# Reviewing a nanobody interface on a ClbS/DfsB family protein

Target, a ClbS/DfsB family four-helix bundle protein from Lacticaseibacillus: MVKPQTRQELLIASRTKFDELTELINALPAASKTKEFSFKGRDRNLRDILVHLSAWQALYLHWSTTNLKGEQRVRFLPKGYTWQTSSKLSEQLRQLNQDLSVDEAFKRLQNTHRKMIRQFESLQQEQLFTHNFFNWTGSSTLGDYASLFSAERYEWAIRRLQHFRHDLAQKPLVTQ

Starting nanobody, numbered sequentially along the chain: EVQLVESGGGLVQAGGSLRLSCVASGIDVEDSIMAWYRQPPGNERDWVATIIAKNTYYADSVKGRFTVSRDNAKNTLYLQMNSLEPEDTATYYCWDFDDDIWGQGTLVTVSS

Every structure and every binding verdict below was computed; none was measured.

## The CDR2 tip and the target's serine loop

Trial 1 made K54G/N55D. In the start, K54 lay against the target's S139 and S140, with a backbone H-bond to S140 and a salt bridge to D144. The N55 side chain H-bonded to S140, Y145 and the backbones of T137, S139 and S140, while its own backbone also bonded to S140. After K54G/N55D, the predicted affinity for the target was lower, so the start remained the running best. G54 only grazed the two serines, while D55 still H-bonded to S139, S140 and Y145. The lost lysine charge opposite D144 is a likely reason, though the pair alone cannot separate the two mutations.

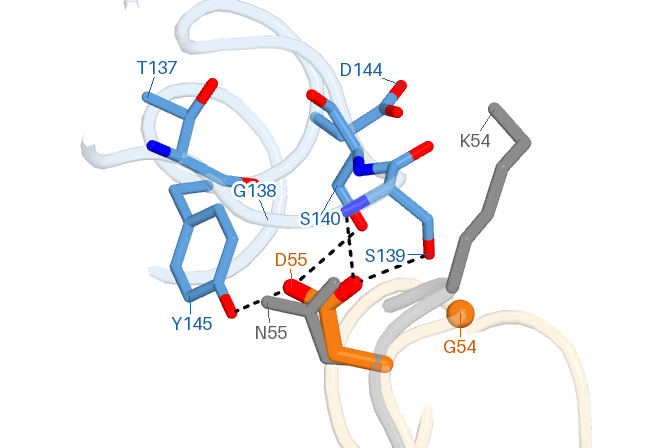
K54G and N55D, with the target's S139, S140, D144 and Y145; old side chains are gray, new ones orange and target residues blue. Only one of the repeated predictions is pictured each time, with dashes for its possible hydrogen bonds; the text goes by what most predictions agree on, which may be fewer bonds.

Trial 2 tested K54S alone, replacing the same lysine and its contacts with S139, S140 and D144. Binding of this binder to the target, given K54S, was predicted to drop sharply, and the mutation was not kept. S54 could not be placed with confidence, so there are no new contacts to interpret. Serine is short and uncharged, and probably could not replace the salt bridge to D144.

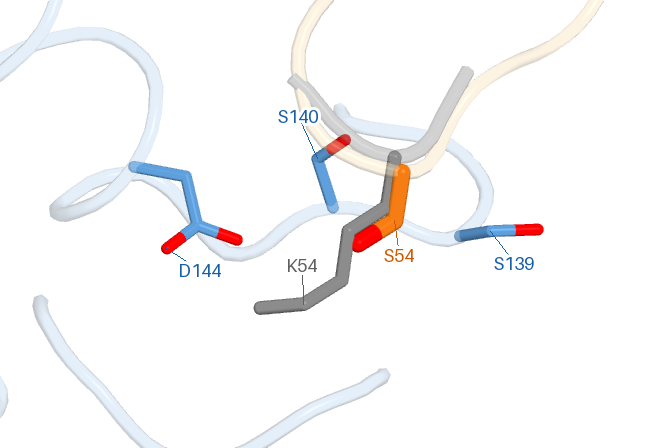
K54S, with the target's S139, S140 and D144.

## CDR1 and CDR3 along the helices

Trial 3 made I33L/D99N. I33 in CDR1 rested on the target's L148 and F149. D99 in CDR3 H-bonded to W156 and formed a salt bridge with R160. With I33L/D99N introduced, the model expected to see much looser binding, and the running best stood. Neither new side chain had a reliable position. Asparagine's lack of charge opposite R160 may have contributed, but the share of each mutation is unknown.

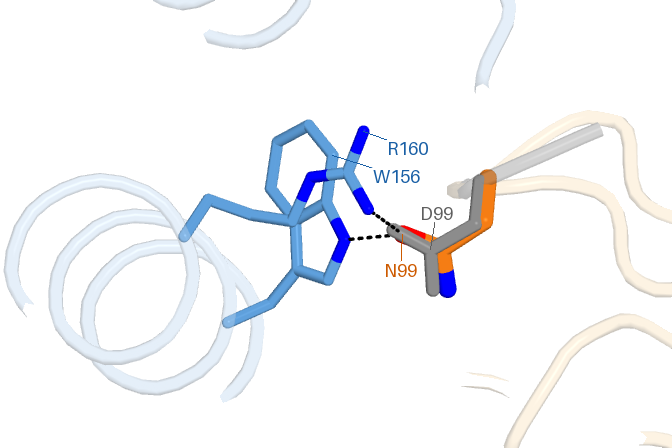
D99N, with the target's W156 and R160.

Trial 4 made D28S/F97I. The D28 side chain formed a salt bridge with the target's R159 and an H-bond to the backbone of M1. F97 packed against H52, W56, S86 and R153, and its backbone H-bonded to R42. What D28S/F97I produced, where the target is concerned, was much weaker predicted binding, so neither mutation went forward. S28 only skimmed R159. I97 kept the backbone bond to R42 but now packed on S87 alone. I33 also lost L148 and F149, and T50 lost W83. The missing charge at 28 and the missing W56 contact at 97 are both plausible causes.

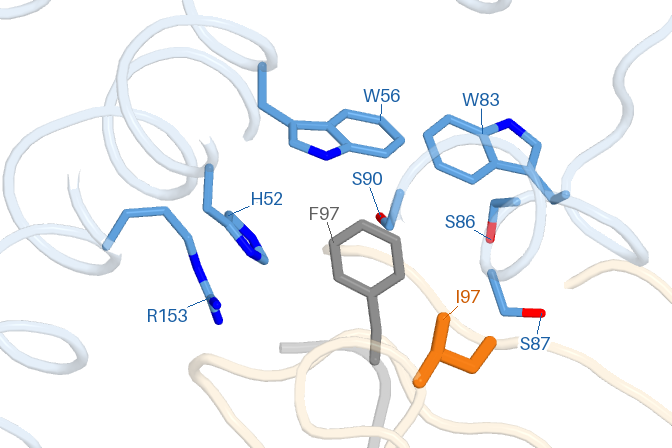
F97I, with the target's H52, W56, S86, S87 and R153.

Trial 5 made D100G. D100, late in CDR3, packed on the target's R42. Given D100G, the model expected binding that was greatly diminished, and the running best was unchanged. G100 hardly met R42, and D28 lost its H-bond to the M1 backbone. Glycine has no side chain with which to cover the arginine, which is the likeliest local reason.

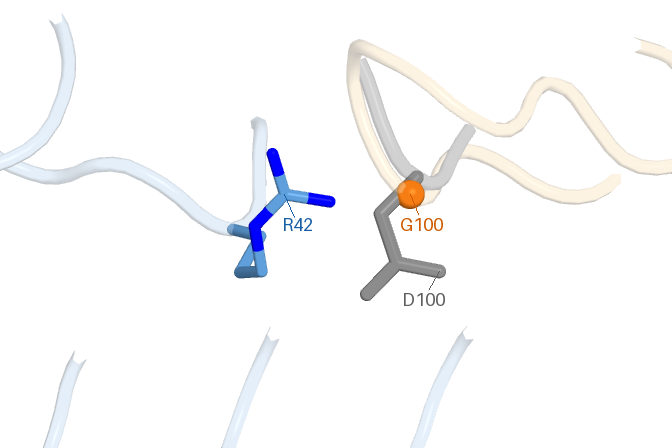
D100G, with the target's R42.

Trial 6 made T50W/D98K. T50 in CDR2 packed on the target's W83. D98 formed a salt bridge with R153, H-bonded to H52, packed on R153 and W156, and used its backbone to bond to R42. After T50W/D98K, the predicted affinity for the target was much lower, and the running best held. Neither replacement could be positioned confidently. D98K would set a positive charge near R153, a probable source of repulsion, but the effect of T50W cannot be separated from it.

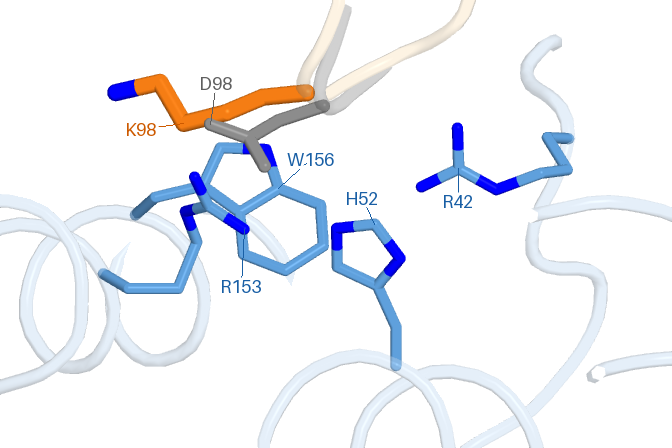
D98K, with the target's R42, H52, R153 and W156.

## The CDR2 tip beside D144 and Y145

Trial 7 made N55D alone. N55 still had the H-bonds described in trial 1, to S140, Y145 and the backbones of the target's serine loop. Binding of this binder to the target, given N55D, was predicted to rise, and the mutation was carried forward in a new running best. D55 H-bonded to S140, Y145 and the S139 backbone, while neighboring A53 now packed on Y145. The H-bonds were fewer, so their number does not explain the gain. Since N55D scored well alone, K54G was probably the harmful part of trial 1.

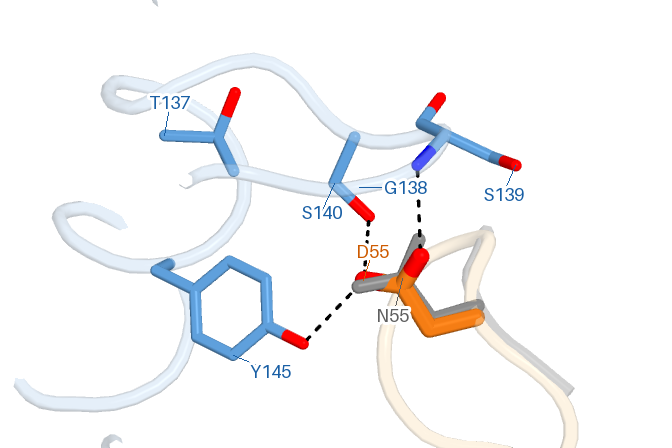
N55D, with the target's S139, S140 and Y145.

Trial 8 returned to K54S, now beside D55. K54 was still packing on the target's S139 and S140, bonding to S140 through its backbone and pairing with D144. With K54S introduced, the model expected to see looser binding, and the running best kept its lysine. S54 retained both serine contacts and the backbone H-bond, but not the salt bridge. That isolates the lost charge pairing with D144 as the likely cost.

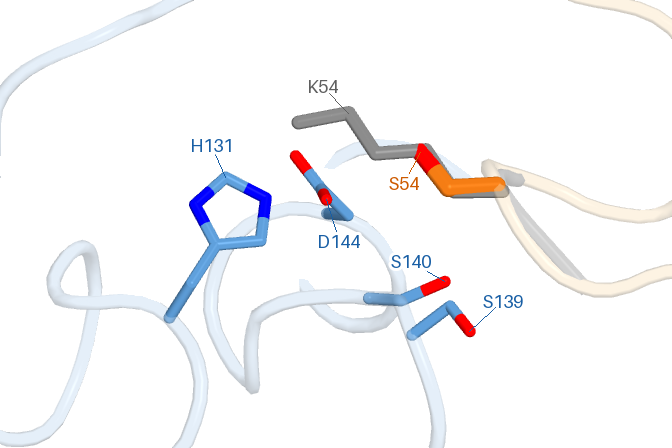
K54S beside D55, with the target's S139, S140 and D144.

Trial 9 made D28T/K54G. D28 held the target's R159 by a salt bridge and the M1 backbone by an H-bond, while K54 made the contacts just described. What D28T/K54G produced, where the target is concerned, was much weaker predicted binding, and both mutations were dropped. T28 had no steady contact with the target, and G54 only brushed S139 and S140. A53 gained a backbone H-bond to S140 and packed on D144, and D55 gained an H-bond to S139. Those gains probably could not offset two lost salt bridges.

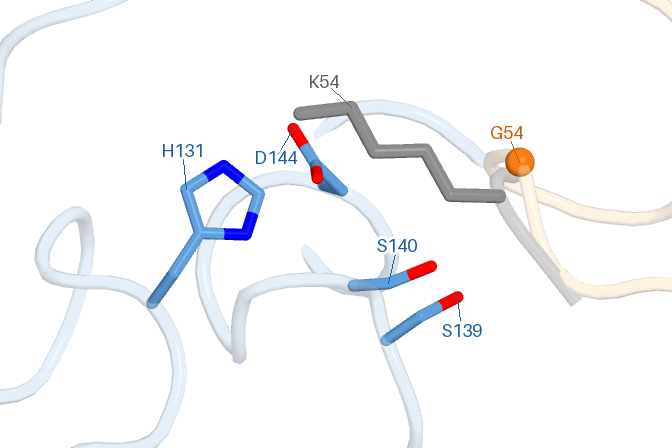
K54G, with the target's S139, S140 and D144.

## The CDR3 center and its flanks

Trial 10 made F97Y/D98Y. F97 packed on the target's H52, W56 and S86, with a backbone H-bond to R42. D98 paired with R153, H-bonded to H52, packed on W156 and also bonded to R42 through its backbone. Given F97Y/D98Y, the model expected binding that was greatly diminished, so the running best remained. Y97 H-bonded to S90 and the S86 backbone, and packed on S86 and S87. Y98 packed on H52, R153 and W156, and H-bonded to R153. Elsewhere, I33 lost L148 and F149, and K54 lost S139. Tyrosine's lack of negative charge opposite R153 is one likely reason, but the mutations were not tested apart.

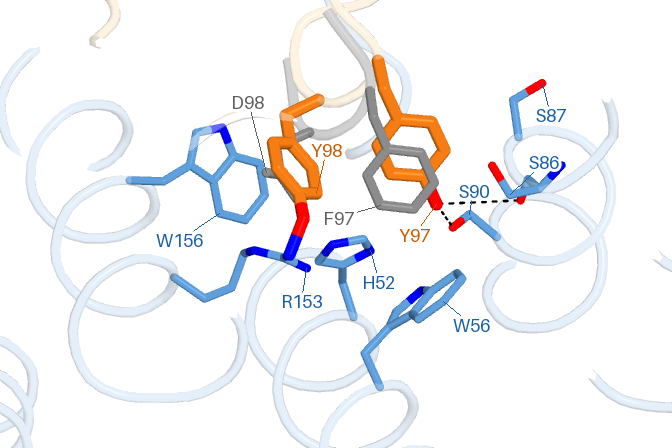
F97Y and D98Y, with the target's H52, W56, S86, S90, R153 and W156.

Trial 11 made G26A. G26, in CDR1, came only marginally near the target's R159. After G26A, the predicted affinity for the target was about the same, and the running best kept its glycine. A26 had the same marginal contact, and a single added methyl group probably had little to act on there.

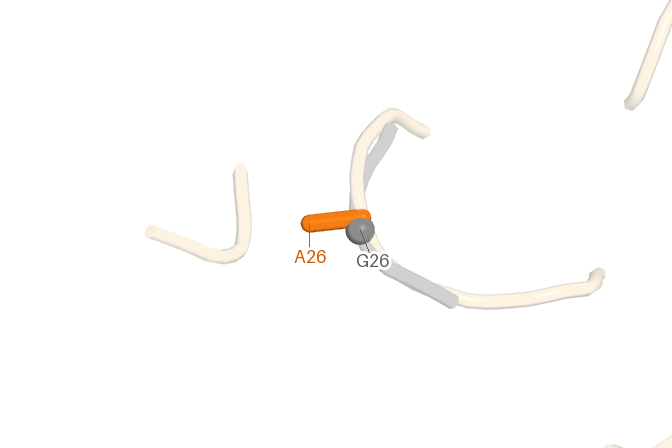
G26A, with no target residue close enough to be drawn.

Trial 12 made W95F. W95, near the start of CDR3, packed on the target's S87. Binding of this binder to the target, given W95F, was predicted to drop, and tryptophan stayed in the running best. F95 made only light contact with S87, and D98 lost its backbone H-bond to R42. The smaller aromatic ring probably covered less of the surface.

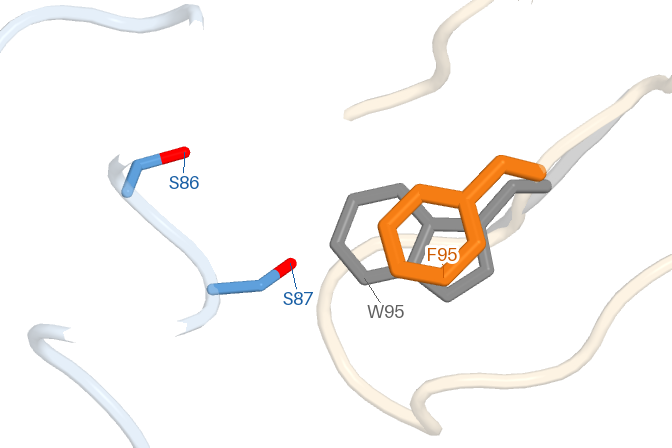
W95F, with the target's S86 and S87.

Trial 13 made T50N/D98N. T50 packed on the target's W83, and D98 held R153, H52 and W156 as before, with its backbone bonded to R42. With T50N/D98N introduced, the model expected to see much looser binding, and neither mutation was retained. N50 still met W83. N98 kept the backbone bond to R42, H-bonded to R153 and packed on R153 and W156, but lost its H-bond to H52. D55 gained packing on G138 and S139, while I52 lost L148 and F149. Neutral asparagine could not form the salt bridge to R153, a likely but not isolated cause.

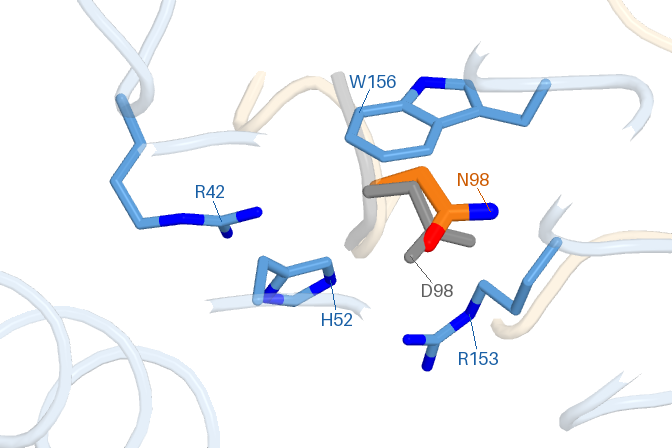
D98N, with the target's R42, H52, R153 and W156.

Trial 14 made D99T. D99 H-bonded to the target's W156 and paired with R160. What D99T produced, where the target is concerned, was much weaker predicted binding, and the running best retained aspartate. T99 packed on R160 and formed a backbone-to-backbone H-bond with R42, while the Y37 side chain gained an H-bond to the Q84 backbone. In this setting, the lost salt bridge to R160 probably outweighed those gains.

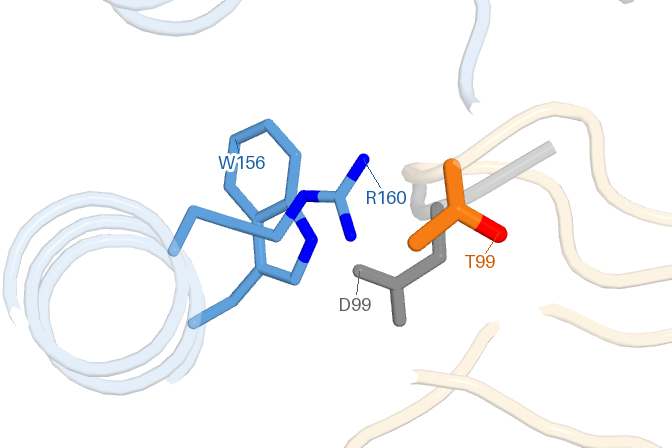
D99T, with the target's W156 and R160.

## CDR1 at E152, together with CDR3

Trial 15 made D31Y/D100Y. D31 lay against the target's E152, a residue of like charge, and D100 packed on G41 and R42. Given D31Y/D100Y, the model expected binding that was essentially unaltered, so the running best did not change. The Y31 side chain H-bonded to the backbones of M1 and K3 and packed on M1, K3 and E152, while its backbone bonded to R153. Y100 packed on R42 and S87. D99 gained packing on W156, but D28 lost its H-bond to M1. Relief of the charge clash at 31 may have been offset elsewhere; the contacts do not settle it.

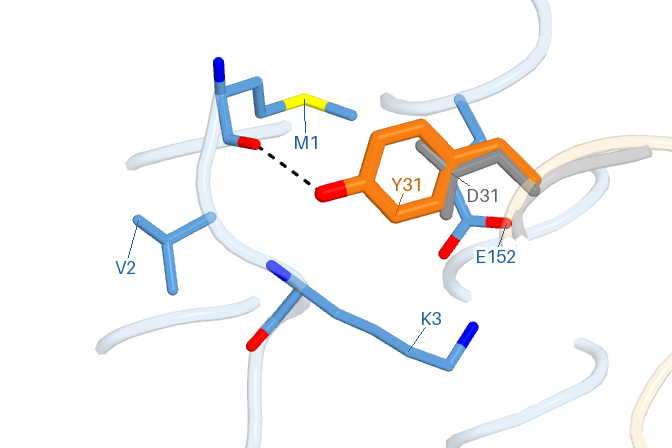
D31Y, with the target's M1, K3 and E152.

Trial 16 made D31S/F97L. D31 still faced the target's E152, and F97 still packed on H52, W56 and S86 with its backbone bonded to R42. After D31S/F97L, the predicted affinity for the target was higher, and both mutations entered the new running best. S31 H-bonded to E152, and its backbone bonded to R153. L97 kept W56 and the backbone bond to R42. I33 gained W83, D98 gained packing on H52, and D99 gained a backbone-to-backbone H-bond with R42. In exchange, D28 lost the M1 backbone and D98 lost its backbone bond to R42. Removing the negative charge beside E152 is a plausible benefit, but the two mutations share the credit.

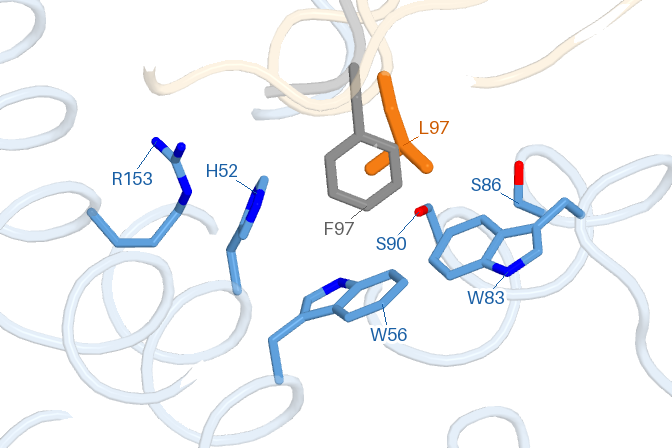
F97L, with the target's H52, W56, S86 and R153.

## The CDR2 tip and CDR3 together

Trial 17 made K54R/D99T. K54 packed on the target's S139, S140 and D144, bonded to S140 through its backbone and paired with D144. D99 paired with R160, H-bonded to and packed on W156, and shared a backbone-to-backbone H-bond with R42. Binding of this binder to the target, given K54R/D99T, was predicted to stay about level, and the running best was kept. R54 preserved the salt bridge, the serine contacts and the backbone bond. T99 kept R42 and packed on R160, but lost that salt bridge and W156. Y37 gained the Q84 backbone and D98 regained its backbone bond to R42, while D98 lost packing on H52 and D100 lost a salt bridge to R42. Arginine's retained charge fits the steady result at 54; why D99T cost so little here is unclear.

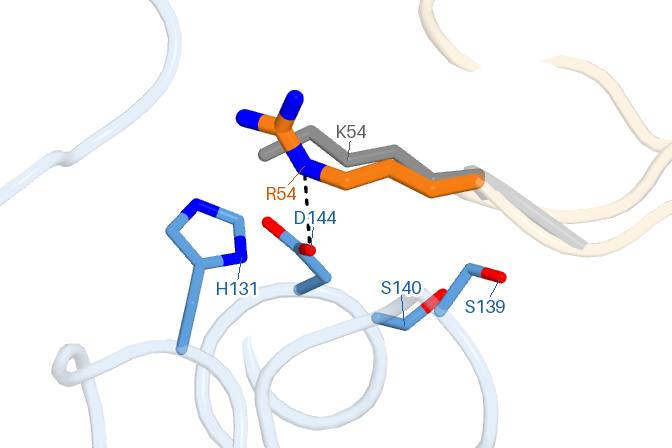
K54R, with the target's S139, S140 and D144.

## The final complex

The best design overall was the one from trial 16, which carries N55D, D31S and F97L. Its predicted binding was far better than the start's.

Final nanobody: EVQLVESGGGLVQAGGSLRLSCVASGIDVESSIMAWYRQPPGNERDWVATIIAKDTYYADSVKGRFTVSRDNAKNTLYLQMNSLEPEDTATYYCWDLDDDIWGQGTLVTVSS

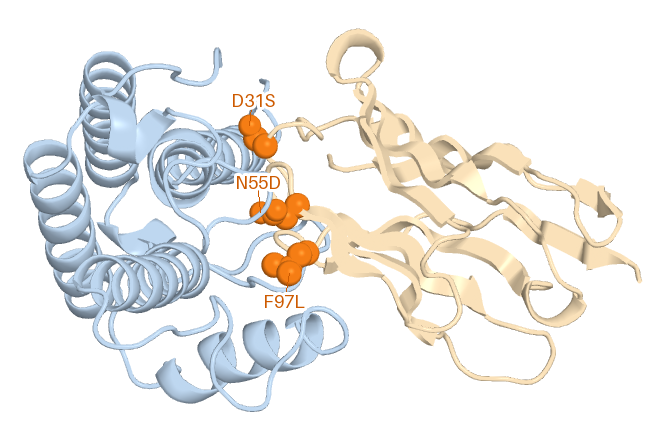
The whole final complex, with the target in pale blue, the binder in pale orange and the side chains that differ from the start as orange spheres.

## What this target wants from a binder

The predictions favor a binder that answers the target's charges. Position 54 should be positive to pair with D144: serine lowered predicted binding in both settings, glycine appeared only in losing pairs, and arginine held level alongside D99T. Position 55 favors aspartate, which H-bonds to S140, Y145 and the S139 backbone.

In CDR3, D98 faces R153, and every replacement lost ground, though always with a partner mutation. D99 faces R160 and is the safer choice, but D99T's cost depended on its surroundings. D28 faces R159, and its replacements were also tested only in pairs.

At 97, leucine is favored with S31. It kept contact with W56, which isoleucine and tyrosine lost in weaker designs, but no change there was tested alone. W95 suits S87 better than phenylalanine does. Position 100 needs a side chain over R42: glycine did badly, while tyrosine held level alongside D31Y.

The predictions advise against a negative charge at 31 beside E152, though that lesson also rests on paired mutations. Position 26 appears to matter little. Above all, avoid trimming side chains at 54 and 100, or putting a positive charge at 98 toward R153.